Changes to an antibody Fv against a Cytophagales glycoside hydrolase

The target, a glycoside hydrolase from Cytophagales: MARTYTGTPYRSGGTSTSGIDCSGLLYAAFNTVGLQMPRISWQQSEIGYEVEVDKVRPGDLLFFVPDKGKAGYISHTGIVTEVRSRADIRFIHASSSRGVREDNLFTDYFKGRFVKAVRPF

The starting Fv, with its heavy (H:) and light (L:) chains each numbered sequentially: VH: QVQLVQSGAEVKKPGASVKVSCKASGYTFTSHFMNWVRQAPGQGLEWMGWIRILSGDTNYAQKVQGRVTMTADTSTSTAYMDLRSLRSDDTAVYYCARDGDRGKIPGYAVWGQGTTVTVSS VL: DIVMTQTPLSLSVTPGQPASISCKSSQSLLYEGRFNALYWYLQKPGQPPQLLIYKASNRFSGVPDRFSGSGSGTDFTLKISRVEAEDVGIYYCMQTKNRLDTFGQGTKVEIK

This is the structural model for those sequences.
């Protein structure tokens, strides 16, 4: 579902193939399958229940902060698309610089900013 | 319920090392930081460092830089603080403390019971 | 390092009277214009510290409403509107703005 938005440009507040943001991607993807998802990323982080990284599966949500330090706020989110190995968990998200794309949680950038994984339903 | 249970009291001689354990339960261990804070007799709280469990990233207070190593074992949900080349002024109670939910309520919401380390000749 | 300075270092308070503790940081604790990375803890005798206030002004769960935090930037205050016997202990401010956490020196609160 979320993969249909691959290549969509980033747009703050967007939920369409003409422009989408990170929480908008989650909202649109889950609405496509008839599941109600909050629109704002911190609200999305509070639905369902938290899961350990080694038990993550496709459809789980990942949440991130802007910086590696301890001060932060949930500023970014994505949807797990594939678990390839313990060190390669792919997720789809709306990158502000590159639009909708898939990345690996365990790159230094995302690993250092990761907050939690949530199973929404 | 969230709980941090630390290893027991230790008596050491100058020049030795100590390794304090902190067993976590009741939460997603890899989604948080673990902090180590010490308190010498009659003194205030002194932050020693943190470890980000998922990434293994650490940051240490300058005063203990080069003598301390903070690690974690995710298979046992246990954090460790190893302090080497002990001196008499390392005599203190050592606490582990988990940050709160980094995306919502950061801060040291959960503390271990403390581990007394006495360094004497 | 961000230096945290508490005043006073000791208070002796008649039960039922207010208390006020100041914490000043050497740098602004305002994180990206969103919140102040400033926290208050109470350490009761013989116990580990416990969280009272997070993000300068928010009471942690279970903390009585007689505790309040205020301030922004570099100047912060913890107030106890009516001190009770159970409030005895050492109060610490702490910052988490940068990659290093630092505590104030502590303020000991005693009952007269």

Every structure and binding outcome here comes from prediction, and none has been measured.

1. L:F35→S, in CDR-L1, ranks worse than the starting design, which stays as the template, the best design so far and the basis for the next trial. The phenylalanine rests against target G72, whereas the serine variant cannot be placed on the target with confidence. Glycine leaves its backbone exposed for a flat ring to cover, and serine is probably too small to do the same.

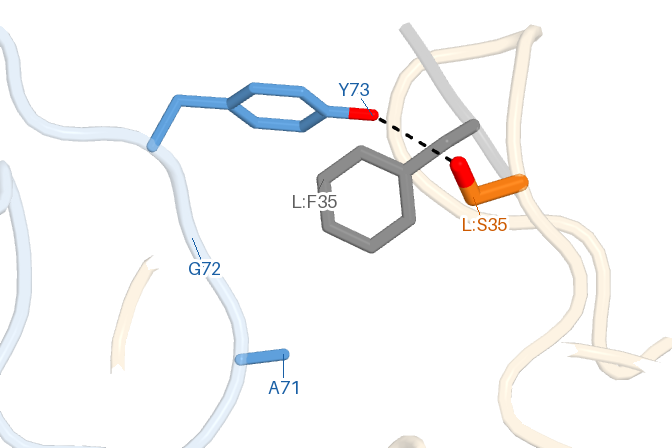
L:F35→S beside target A71, G72 and Y73, with the old side chain in gray, the new one in orange and target residues in blue. In every panel, a dashed line is a polar contact in that particular model; the text counts only contacts that most of the models share.

2. L:R34→Y, also in CDR-L1, is predicted to impair binding and is dropped. The arginine lies against target Y73, and with tyrosine no reliable model of the complex emerges. A flexible, positively charged side chain may suit the Y73 ring better than a second, stiffer ring does.

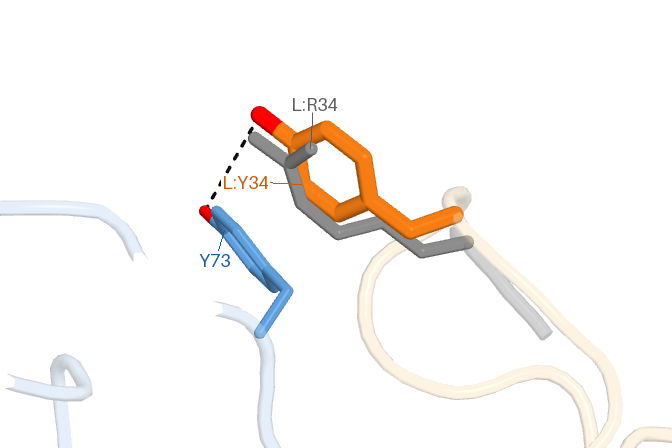
L:R34→Y next to target Y73.

3. H:S55→D and H:D57→S, both in CDR-H2, leave the ranking about level, so the template stands. H:S55 sits against target K111, which the new aspartate only grazes, and position 57 gives up its faint contact with target K68 and G112. Nearby, H:R52 gains a hydrogen bond to the target K111 backbone, while H:L54 loses target F106 and K111 and H:S31 loses target K116. Placing an acid near a lysine yields no salt bridge here, and the other shifts may cancel out.

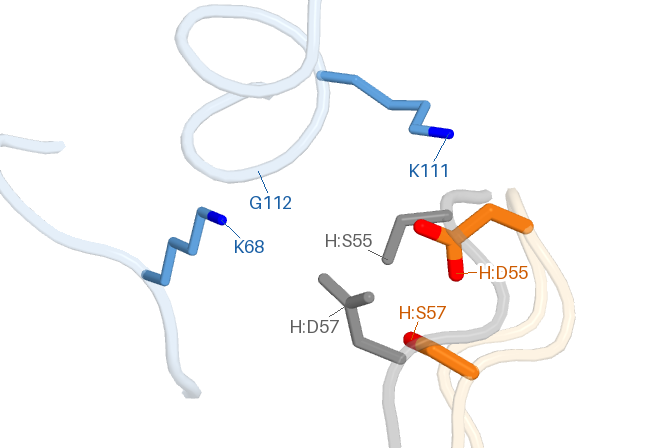
H:S55→D and H:D57→S with target K68, K111 and G112.

4. H:R52→N, in CDR-H2, is predicted to improve binding and enters the template. The arginine donates a hydrogen bond to the backbone of target F114, while the asparagine merely brushes target K111 and G112, so these contacts do not explain the gain. One possibility is that removing a long, positive side chain eases crowding or repulsion near target K111 and R113.

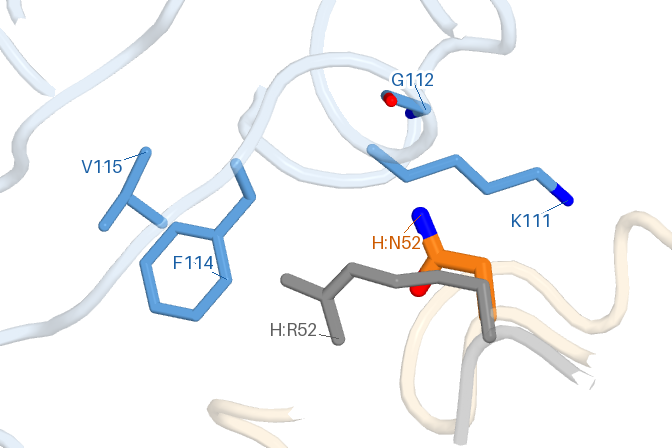
H:R52→N near target K111, G112, F114 and V115.

5. With H:R102→W in CDR-H3 and L:E32→F in CDR-L1, the design ranks far worse, and neither change is kept. In the template, H:R102 nestles against target V65, R113 and V115 and hydrogen-bonds to the backbone of target D67, K68, G69, G112 and F114. L:E32 touches target Y73 and forms a hydrogen bond with it. The variant has no dependable binding arrangement. The new rings probably cannot replace those polar contacts, though the damage cannot be assigned to either alone.

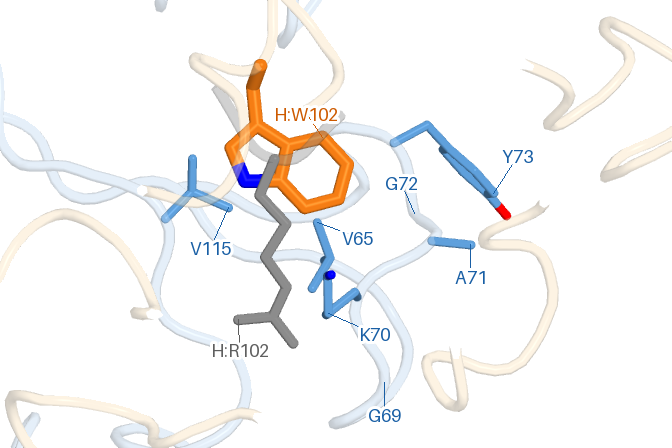
H:R102→W overlaid on the template's pose, among target V65, G69 to Y73, and V115.

6. Pairing L:R34→F in CDR-L1 with L:D101→E in CDR-L3 is predicted to impair binding, and the template is unchanged. Phenylalanine fails to hold the arginine's contact with target Y73, while the longer glutamate keeps the salt bridge to target K70 and also presses against it. L:R99 gains a salt bridge to target D67, but L:E32 loses its hydrogen bond to Y73, and H:T28 and H:K104 lose their packing against target E50 and E46, respectively. As in trial 2, a ring seems a poor fit at L:34, although the glutamate may also contribute.

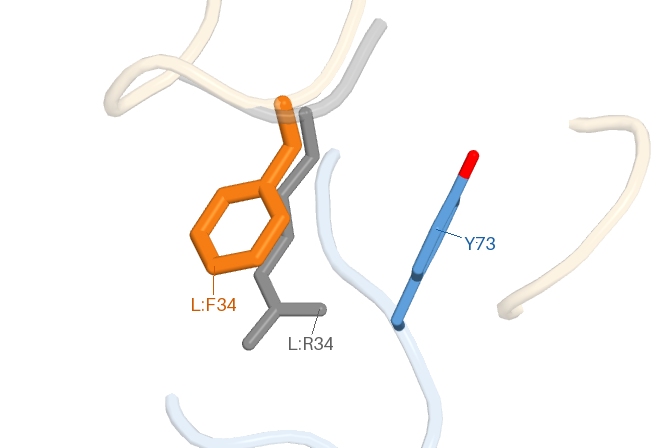
L:R34→F alongside target Y73.

7. H:R102→Y in CDR-H3 and L:R34→Y in CDR-L1 together rank far worse and are discarded. The heavy-chain arginine supplies the network of backbone hydrogen bonds, and the light-chain one meets target Y73. Without them, the model finds no convincing way to dock the Fv. L:R34→Y is unfavorable alone in trial 2, so the larger drop here suggests an added cost at H:102, though the two trials use different templates.

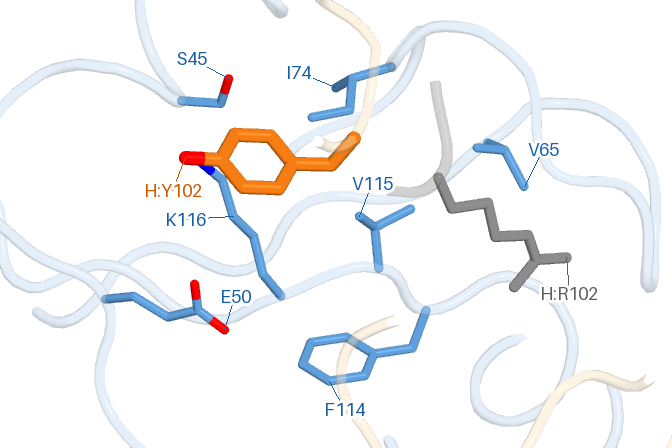
H:R102→Y with target residues including E50, V65, F114, V115 and K116.

8. H:S55→A in CDR-H2 and H:D101→N in CDR-H3 make no appreciable difference to predicted binding, and the template stays. Alanine leans on target K111 just as serine does. The neutral asparagine gives up the salt bridge to target K116 and only skims E50, V115 and K116. That bridge may be worth little, as is common for charge pairs exposed to water, unless the alanine is offsetting its loss.

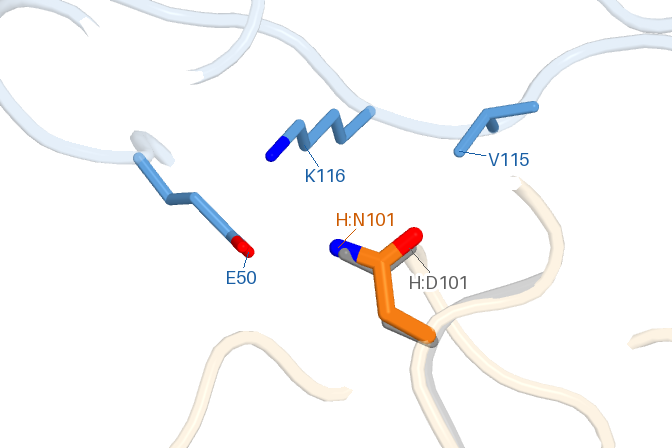
H:D101→N near target E50, V115 and K116.

9. Combining H:S31→R in CDR-H1 with H:S55→A in CDR-H2 gives a design that ranks better and becomes the template. H:S31 hardly reaches the target, whereas arginine extends along target E50 and K116 and forms a salt bridge with E50, despite the nearby positive charge of K116. H:A55 keeps the contact with target K111. Elsewhere, L:R99 gains a salt bridge to target D67, H:T28 lets go of E50, and H:L54 leaves target F106. The new charge pairs are a plausible source of the gain, but neither change is tested alone.

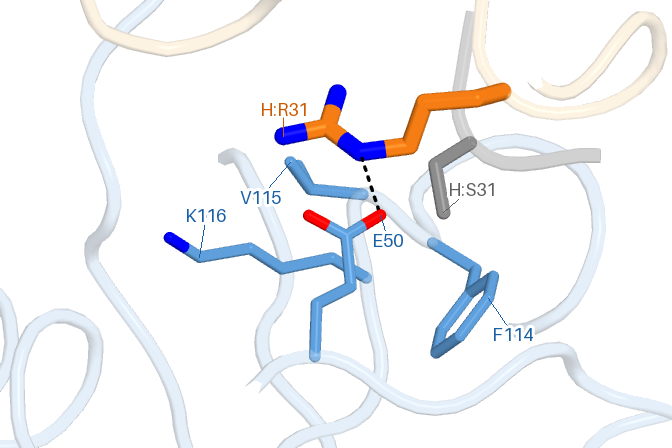
H:S31→R beside target E50, F114, V115 and K116.

10. H:Y108→M in CDR-H3 and L:F35→Y in CDR-L1 are predicted to improve binding, and both are carried forward. At L:35, the ring's contact with target G72 becomes a hydrogen bond to that residue's backbone, which tyrosine's hydroxyl is suited to make. H:Y108 has only a glancing contact with target K70, and methionine makes no lasting contact at all. H:F33 also settles against target G69. The hydrogen bond is the most visible difference, but this trial cannot separate the two changes.

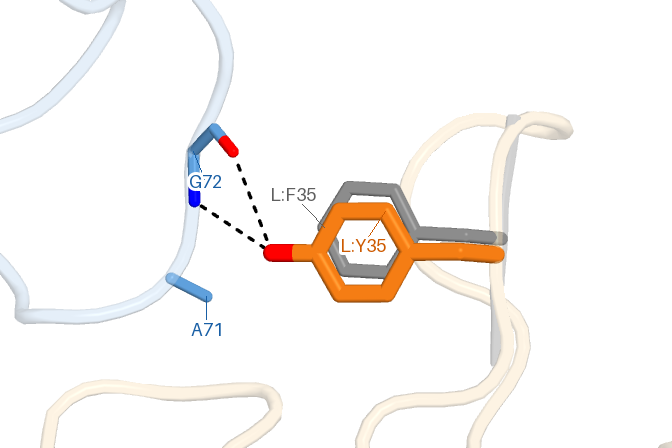
L:F35→Y next to target A71 and G72.

11. The variant with H:R31→Y in CDR-H1 and L:Y35→N in CDR-L1 ranks worse and is set aside. The new tyrosine spreads over target E50 to V53, F114 and K116 and hydrogen-bonds to the backbone of target V51, V53 and A117, but the E50 salt bridge is gone. The asparagine loses the bond to target G72 and scarcely reaches Y73. L:Y31 also loses its contact with Y73, L:E32 its hydrogen bond there, and H:F33 its contact with target G69. New contacts from H:T28, H:L54 and L:E32 apparently do not compensate. The cost may lie in the missing charge pair, the looser hold on the G69 to Y73 loop, or both.

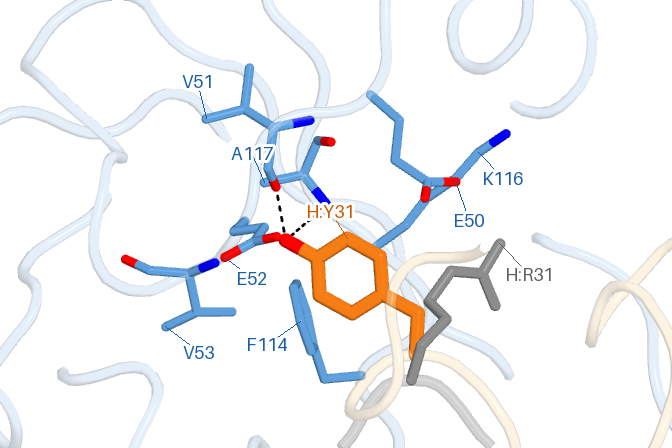
H:R31→Y among target E50 to V53, F114, K116 and A117.

12. H:L54→I and H:D57→S, both in CDR-H2, are predicted to impair binding severely, so the template holds. The leucine rests on target F114, and the aspartate lightly touches target K68 and G112. Once both are replaced, the position of the Fv becomes uncertain. Because H:D57→S is tolerated in trial 3, suspicion falls on isoleucine, whose branch near the backbone may spoil the fit, although that earlier trial has a different partner change and template.

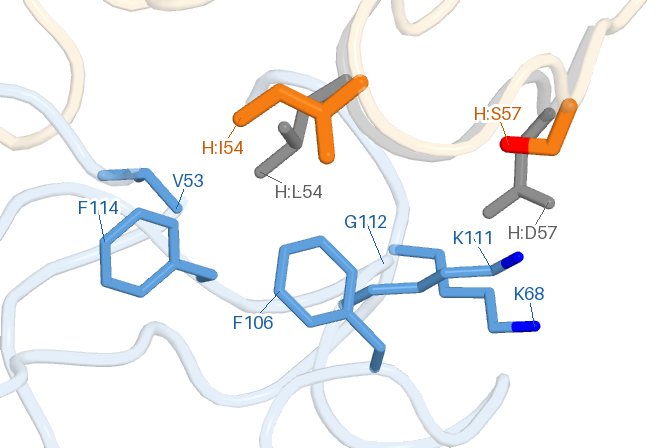
H:L54→I and H:D57→S overlaid on the template's pose, with target V53, K68, F106, K111, G112 and F114.

13. L:Y35→F, in CDR-L1, ranks about the same, and the template keeps tyrosine. The hydrogen bond to target G72 reverts to simple ring contact, H:R31 loses touch with target V115, and L:R99 comes near the like charge of target R113. The hydroxyl therefore seems dispensable. Since this variant undoes half of trial 10 without a clear cost, that gain probably owes more to H:Y108→M, for reasons the direct contacts do not reveal.

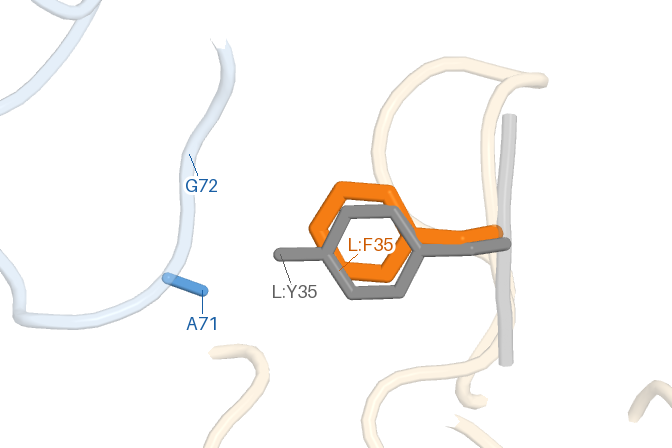
L:Y35→F beside target A71 and G72.

14. H:R102→Y in CDR-H3, joined by L:T96→W in CDR-L3, ranks far worse and is not adopted. The arginine that bonds to the target backbone is removed, and a bulky ring replaces a threonine at the fringe of target K70 and A71. No trustworthy complex results. Tryptophan may crowd that loop, but every variant lacking H:R102 falls steeply, which points to the arginine even though it is never changed alone.

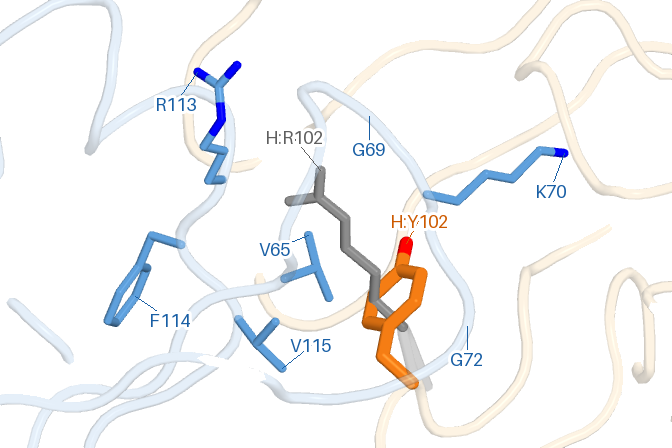
H:R102→Y among target V65, G69, K70, G72 and R113 to V115.

The best design overall is the template from trial 10, carrying H:S31→R, H:R52→N, H:S55→A, H:Y108→M and L:F35→Y. It ranks far better than the start, and its interface is predicted with confidence.

Its sequence: VH: QVQLVQSGAEVKKPGASVKVSCKASGYTFTRHFMNWVRQAPGQGLEWMGWINILAGDTNYAQKVQGRVTMTADTSTSTAYMDLRSLRSDDTAVYYCARDGDRGKIPGMAVWGQGTTVTVSS VL: DIVMTQTPLSLSVTPGQPASISCKSSQSLLYEGRYNALYWYLQKPGQPPQLLIYKASNRFSGVPDRFSGSGSGTDFTLKISRVEAEDVGIYYCMQTKNRLDTFGQGTKVEIK

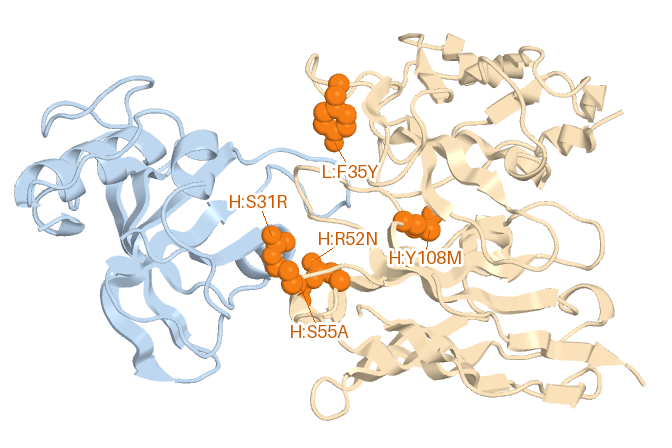
The whole final complex, with the target in pale blue, the binder in pale orange and side chains that differ from the start as orange spheres.

Against this target, the predictions favor a binder that grips both the V65 to Y73 loop and the K111 to K116 stretch. Arginine at H:102 links the two through backbone hydrogen bonds. Target K70 is held by the acids H:D99 and L:D101, the amide of H:N35 and the rings of H:F33 and H:W50. Target G72 and Y73 are best served by phenylalanine or tyrosine at L:35 and arginine at L:34, supported by L:Y31 and L:E32.

Around that center, the favored design sets the positive side chains H:R31, H:K104 and L:R99 against target E50, E46 and D67, respectively. It has leucine at H:54 on target F114 and a small residue at H:55 by target K111. Asparagine is preferred to arginine at H:52, and probably methionine to tyrosine at H:108, although neither makes much contact.

The predictions argue against aromatic replacements at H:102 or L:34, small polar residues at L:35 and, less certainly, isoleucine at H:54. Extra contacts at one position do not by themselves signal a better design, so each change has to be judged across the whole interface.